# Fitting a minibinder to a DUF4047 domain protein

The surface this binder covers is mostly helical: a stretch rich in alanine and glycine, a hydrophobic patch of leucine, isoleucine and aromatic side chains, and charged residues around the edges. It belongs to a DUF4047 domain-containing protein from Bacillaceae, which the 63-residue minibinder meets with two helices. All structures and outcomes here are computed predictions, untested by experiment.

Target sequence: MEISRKEKFSAKKKAKKWPKIVLASTLALGVGSTSVFAAKPELANYLYNQIMSFTYKPDIDKALQDEEKSLLKDLSKNISAIFSSAEKELEAEKQKIIKDKKTELRNHYNEEMAEVTKRKAEALNQKKDQMNADAAATTTEIKADITKQIEDELAKNKNSQ

Starting binder: DDETIEIIEIAIKIAEILLKFVEYLIKREEKKGDDKELISDLKFFASYLKENIRGLKQILKAL

Co-folded model of the target and the binder:
């Protein structure tokens, strides 16, 4: 049955029976925990296993006070849901990071290939310019040799005269 | 509002309990000495929790 608008306050309280500890647990872990657990999945698994075995490891009790034990028991009752929700959020964030990094890598590859193409074109133009300069210098040298040869022949004829 | 303040206060308590638990785990793993990478990861997470607690307390103070 759909909840009417007149029952919003009642539905709000029903909907928040479960989530207050879940919301607080999410805040306690913080926004950055998604990145921490994505970068260090073995840490997430270790913490999950340690928390799940809390009630069966009395040596942990010496580190906690009675009130903290009560809150940790409440956490352990919700731990599967909290870590399952965190695991789903971590997996979704992981897929987003993978997608974003794949896109970033493709864009970087395209930028590098564009730079390689540009550098190739610049090197080819430099080589073309060098070849043209070399050809011009050779042509100039040949012209000077021809002129000198003609001048030498003319000088030779003038002296025999 | 009051509900937001309550949730933040509970979050601080949970984070402080988790920090105590992680610090216990660090001491236990240091005594074993087997897994330096795990110890480093736990210390990083403890530092992260301390910063998150500090941030939550600052938000609460501003309210």

Each candidate mutates the baseline, meaning the best design so far. Target residues are always labelled as such; all others are the binder's.

## The small-residue stretch and neighbouring leucines

Q: Is the Y48->V candidate predicted to lose or gain affinity relative to the starting binder?

A: It gains, and becomes the baseline. On helix 2, Y48 hydrogen-bonds to the backbone of target L29, G30, G32 and S33, whereas valine simply rests against target G32. A compact side chain may suit this flat spot, though the contacts alone do not explain the gain.

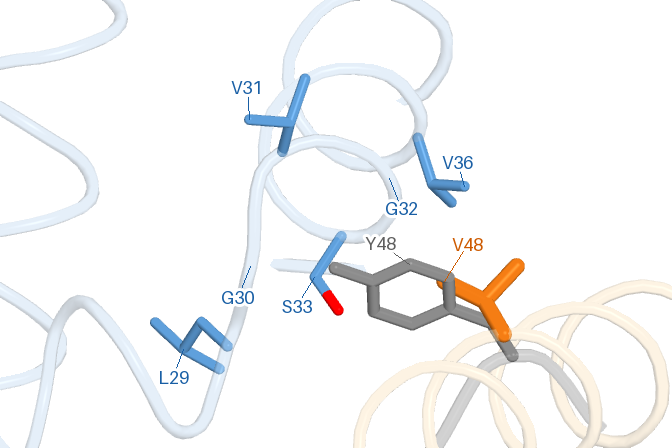
Y48->V beside target L29 to S33, with the old side chain gray, the new one orange and target residues blue. Each close-up shows one of several predicted models, with close polar atoms joined by dashes; the description keeps to bonds found in a majority of the models.

Q: Is L18->P/F45->S a gain-of-affinity change?

A: No, predicted affinity falls steeply. The candidate cannot be placed reliably on the target. Proline probably disrupts helix 1, and serine is unlikely to replace the packing of F45 against target S33, F37 and L47.

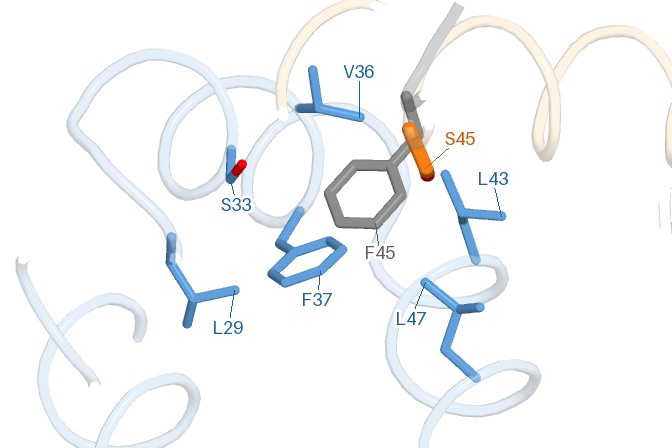
F45->S near target S33, F37 and L47, with the candidate laid onto the baseline's pose.

Q: Which way does predicted affinity move with I14->M/A15->G?

A: Upward, and both mutations are kept. Methionine holds on to target A24 and trades target A28 and L75 for S25, while glycine mostly lets go of target A28. Elsewhere, L18 reaches target L72 and L56 reaches target L27, so the helices may settle more snugly.

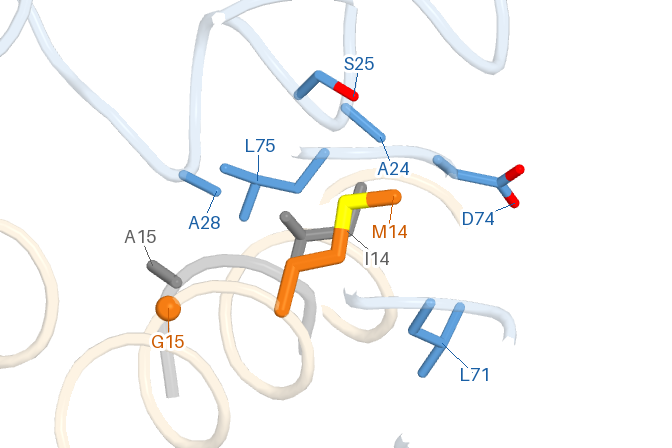
I14->M/A15->G beside target A24, S25, A28 and L75.

Q: Is L18->G/R28->K predicted to bind worse than the baseline?

A: No, they are comparable, and the baseline stays. Glycine gives up the leucine's packing against target L72 and L75. Lysine keeps the hydrogen bond to target Q50 but loses the one to target Y46, and also the arginine's closeness to positive target K57. Losses and relief may cancel.

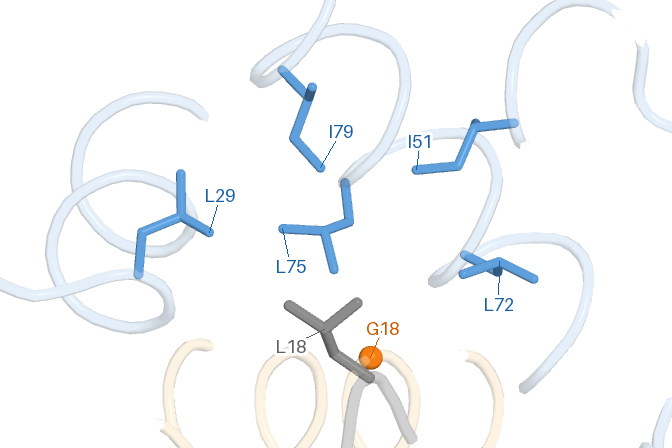
L18->G near target L29, I51, L72 and L75.

## Along helix 1

Q: Is I10->M/I17->A/R28->M expected to increase affinity?

A: Yes, an increase is expected, and all three carry forward. M10 adds target I21 to its contact with target A24. A17 still meets target E68 and L72, though no longer L71. M28 gives up hydrogen bonds to target Y46 and Q50 but removes a positive charge near target K57. This candidate cannot separate the three contributions.

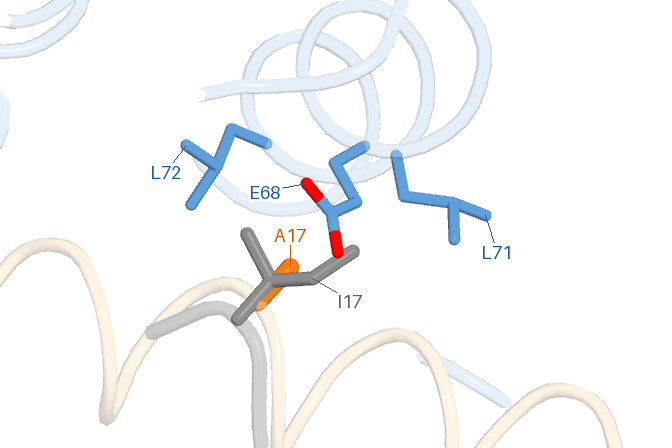
I17->A beside target E68, L71 and L72.

Q: Does A11->S/N52->T lose or gain affinity against the baseline?

A: It loses heavily in the prediction. A11 nestles among target A24, L27 and A28; serine instead hydrogen-bonds to target S25, and the binder shifts. Threonine lacks the bonds N52 makes to the backbone of target L27 and A28. Either original residue may help hold the binder in register.

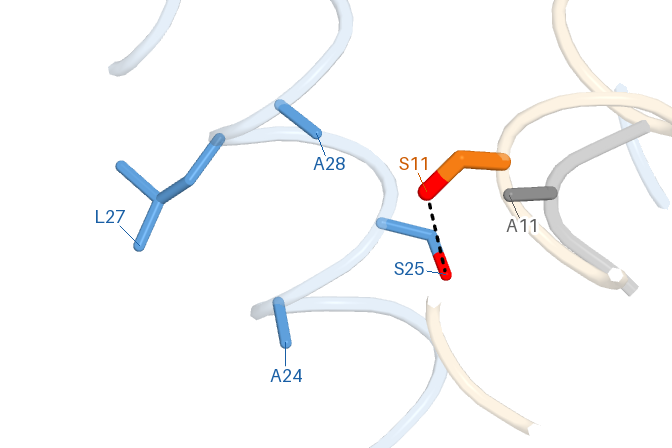
A11->S among target A24, S25, L27 and A28.

Q: Does K13->M/F21->Y bring a gain in affinity?

A: No, it reduces predicted affinity. Methionine replaces a salt bridge to target E67 with packing against target E67 and L71. Tyrosine bonds to the backbone of target Q50 but loses the ring's contact with target F54. Either exchange could be the costly one.

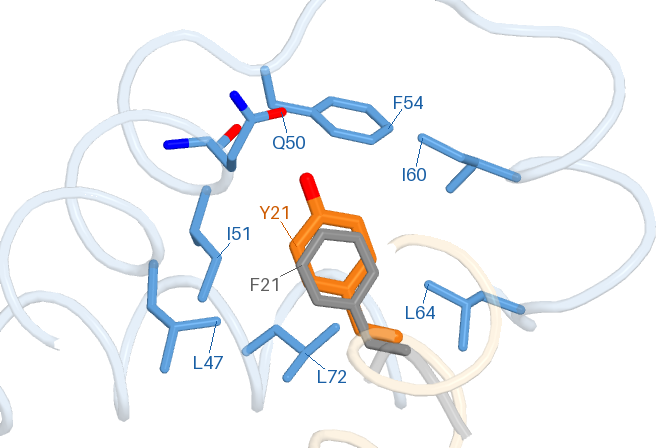
F21->Y among target Q50, I51, F54, I60 and L72.

Q: Where does computed affinity go with M10->W/A11->N/L56->K?

A: Sharply downward. Tryptophan exchanges target I21 for L71, asparagine loses target A28, and lysine bonds to the backbone of target L27 where leucine packs against that residue. Putting polar groups against this largely nonpolar stretch is a plausible cost.

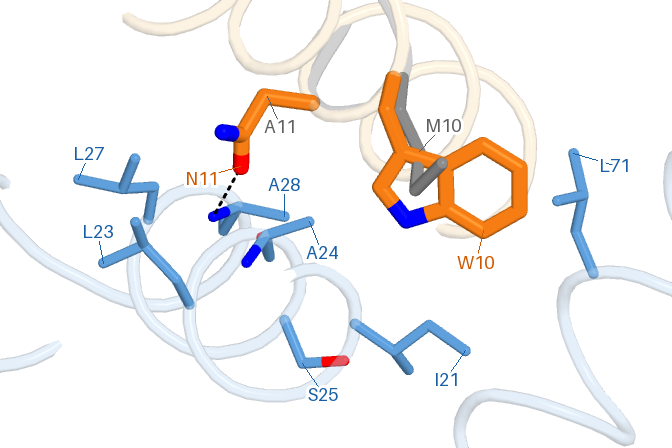
M10->W/A11->N near target I21, A24, L27, A28 and L71.

## The hydrophobic patch and its charged rim

Q: Is V22->F/E37->A a poorer binder than the baseline?

A: Yes, it is predicted to be worse. Phenylalanine presses against target L47, which valine only grazes, but F45 loses its own contact there, suggesting competition for space. Alanine also removes the salt bridge from E37 to target K40.

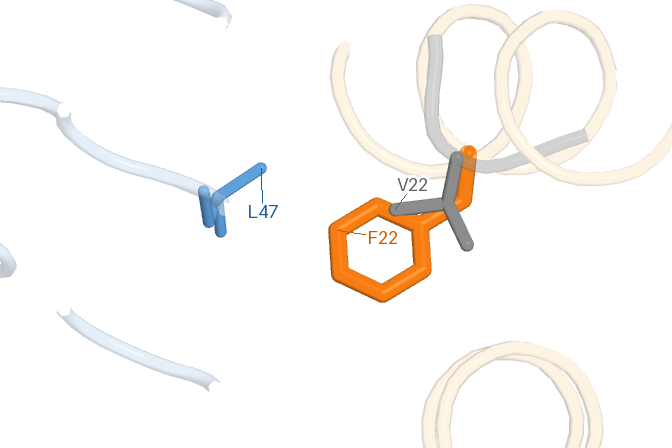
V22->F beside target L47.

Q: Should L18->F/E37->K be expected to raise affinity?

A: Yes, a rise is expected, and both mutations join the baseline. Phenylalanine keeps target L72 and L75 and adds target L29 and I51, linking separate target helices. K37 turns a salt bridge with target K40 into a pairing of like charges. The ring seems the likelier benefit, but neither mutation is tested alone.

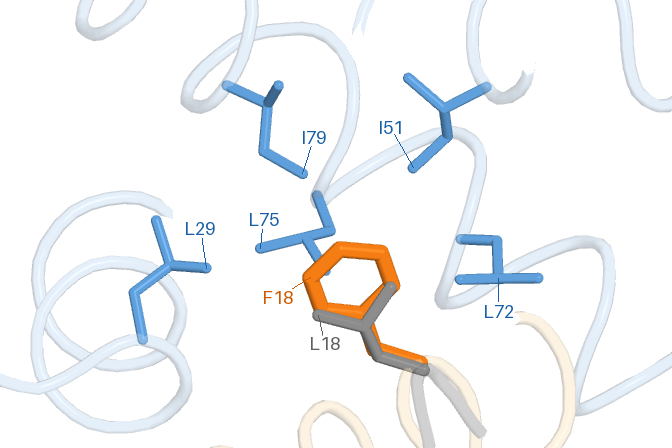
L18->F among target L29, I51, L72 and L75.

Q: Is affinity lost or gained with F21->D/F44->Y?

A: A great deal is lost, by prediction. F21 touches target Q50, I51, F54, I60 and L72, and aspartate retains only target F54. Position 44 meets target V36 with either ring, so suspicion falls on placing a short, charged side chain in a hydrophobic site.

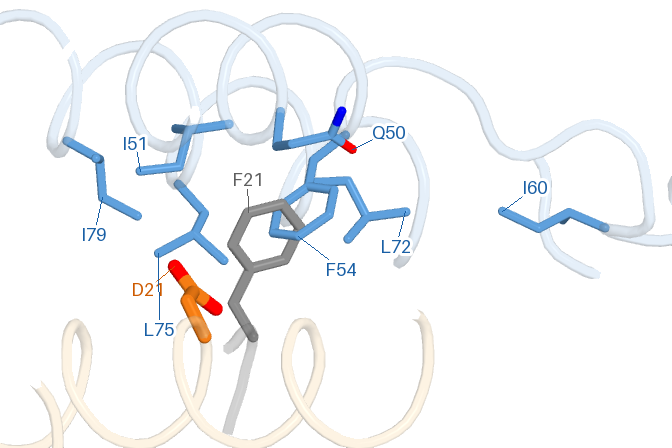
F21->D among target Q50, I51, F54, I60 and L72.

Q: Is F18->Y/M28->Y/N52->M a gain-of-affinity combination?

A: No, modelled affinity drops a long way. Y18 keeps the same partners but brings a hydroxyl among them, Y28 finds no lasting contact, and M52 loses the asparagine's bonds to the backbone of target L27 and A28. The hydroxyl and the missing bonds may both hurt.

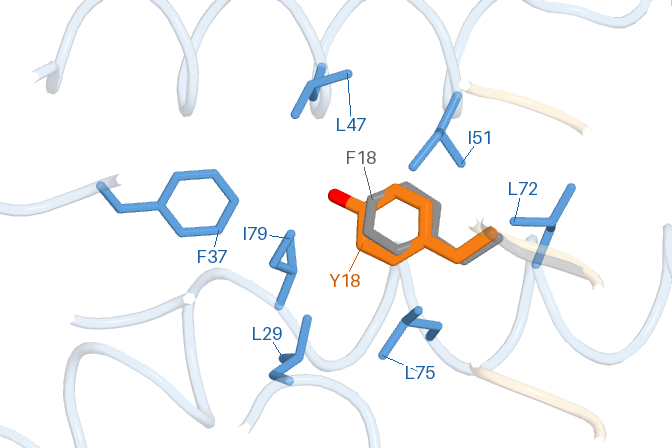
F18->Y among target L29, I51, L72 and L75.

## Contacts across both helices

Q: In which direction does L49->H move predicted affinity?

A: Downward. Leucine only brushes target A28 and S33, while histidine forms a hydrogen bond to target S33. That bond may not repay the cost of taking a polar ring out of water. A17 also loses target L71, and Y24 loses target K57.

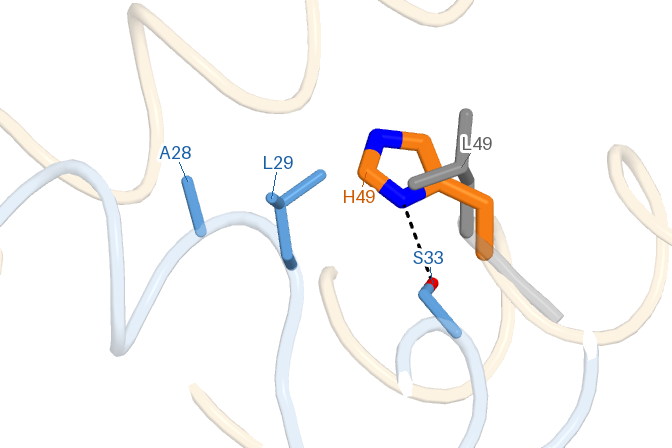
L49->H near target A28, L29 and S33, with the old binder laid onto the new pose.

Q: Is the M28->R candidate worse at binding than the baseline?

A: Yes, worse in the prediction. Arginine restores hydrogen bonds to target Y46 and Q50, which methionine hardly reaches, yet F21 loses target F54 and Y24 loses target K57. This lone reversal supports methionine here, perhaps because arginine disturbs the neighbouring packing.

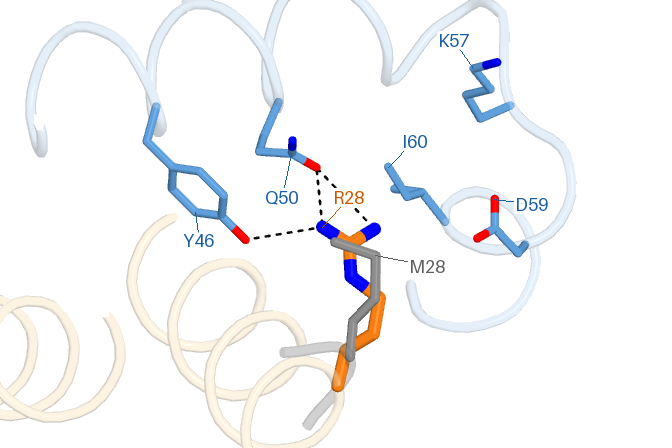
M28->R near target Y46, Q50 and K57.

Q: Is M14->Y/F18->W/L49->F expected to strengthen binding?

A: No, a large decrease is expected. Y14 swaps target S25 for I21, W18 loses target L72, and F49 lies against target A28, L29 and S33. Contacts remain plentiful, but three enlarged side chains may crowd the interface.

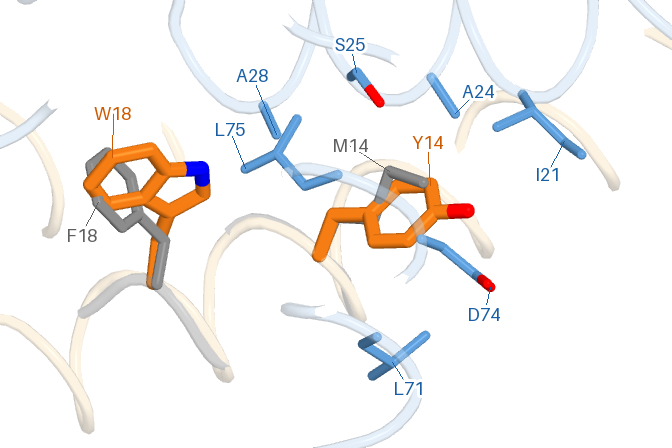
M14->Y/F18->W near target I21, A24, L71 and L75, with the old binder laid onto the new pose.

Q: Does the F18->W/E29->P candidate gain affinity or lose it?

A: It suffers a large predicted loss. Tryptophan trades target L29 for L47. Proline removes the hydrogen bond and packing between E29 and target Y46, and may distort helix 1, so the blame cannot be assigned to one mutation.

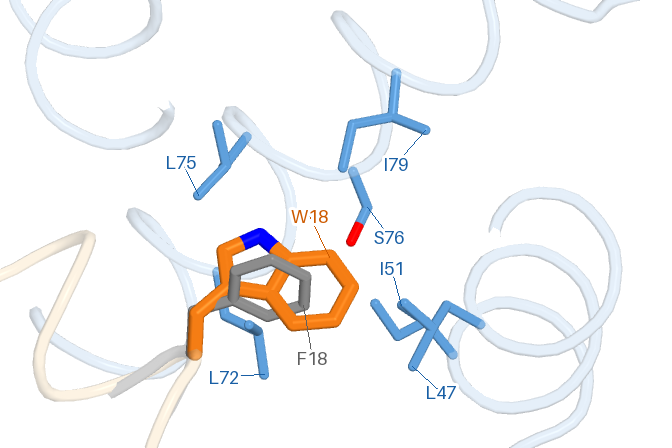
F18->W among target L47, I51, L72 and L75, with the old binder laid onto the new pose.

Q: Is L25->G a gain-of-affinity mutation?

A: No, it lowers computed affinity. Leucine lies against target Q50, whereas glycine merely skims target Y46, and nearby F21 loses target F54. The missing side chain and a more flexible helix probably both contribute.

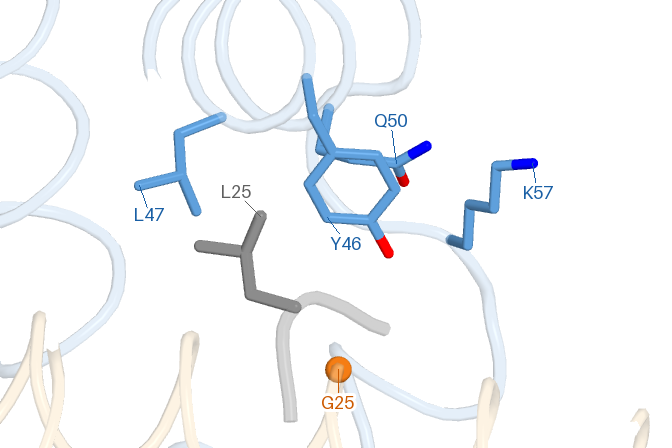
L25->G beside target Y46 and Q50.

Q: Which way does modelled affinity shift with F18->L/V48->D?

A: Far downward. Leucine keeps target L72 and L75 but no longer spans to target L29 and I51. Aspartate loosens the contact with target G32 and puts a charge where it forms no salt bridge. Both changes plausibly matter.

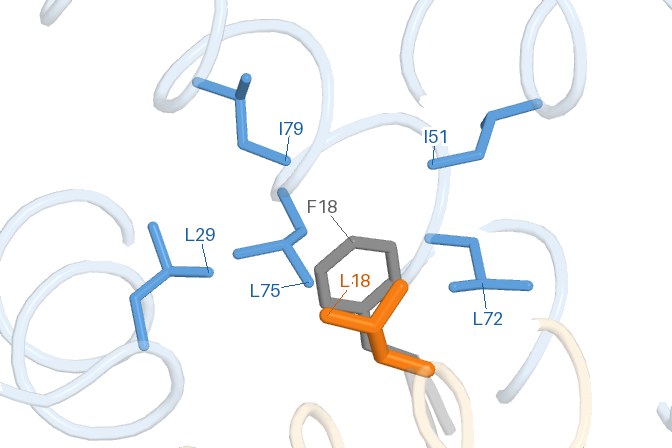
F18->L among target L29, I51, L72 and L75.

Q: Is an increase in affinity expected from E6->Y/V48->T/N52->V?

A: No, a steep decrease is expected. Tyrosine still touches target K20 but loses the salt bridge, threonine keeps target G32, and valine cannot make the side-chain bonds to the backbone of target L27 and A28. Every candidate replacing N52 fares far worse, although each also carries other mutations.

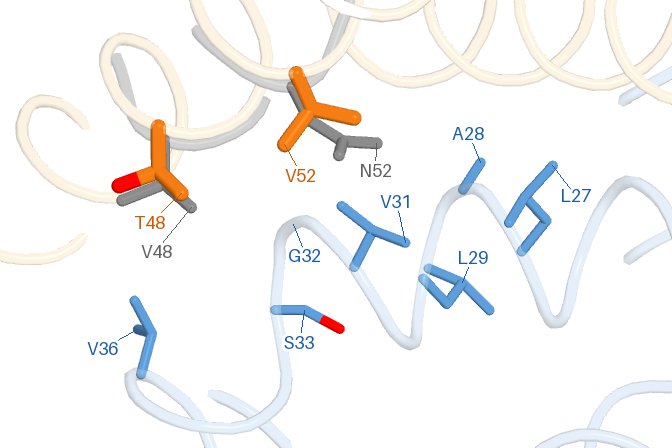
V48->T/N52->V near target L27, A28 and G32.

## The whole interface

The best design carries I10->M/I14->M/A15->G/I17->A/L18->F/R28->M/E37->K/Y48->V. It is predicted to bind far better than the starting binder, with a confidently modelled interface.

Final binder: DDETIEIIEMAIKMGEAFLKFVEYLIKMEEKKGDDKKLISDLKFFASVLKENIRGLKQILKAL

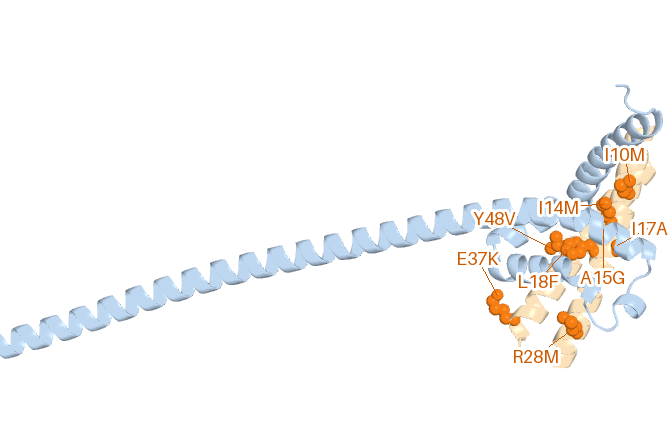
The final complex, with the target pale blue, the binder pale orange and side chains that differ from the start as orange spheres.

The predictions favor phenylalanines at binder positions 18 and 21, which together cover target L29, I51, F54, I60, L72 and L75, with L25 alongside. Candidates with tyrosine at either position, tryptophan at 18 or aspartate at 21 do worse, though always in combination with other mutations.

Against the target's small-residue stretch, they favor compact side chains at 11, 15 and 48, flexible methionines at 10 and 14, leucines at 49 and 56, and an asparagine at 52 to bond to the target backbone. Of these, only V48 and L49 are supported by single mutations.

At the rim, the favored design keeps salt bridges from E6 to target K20, from binder K20 to target E68, and from D41 to target K40, and methionine is preferred to arginine at 28. The predictions argue against prolines in the helices, new polar groups on nonpolar patches and several bulky additions at once. An extra hydrogen bond is not enough to justify a residue: at 28, 48 and 49, the nonpolar side chain does better without one.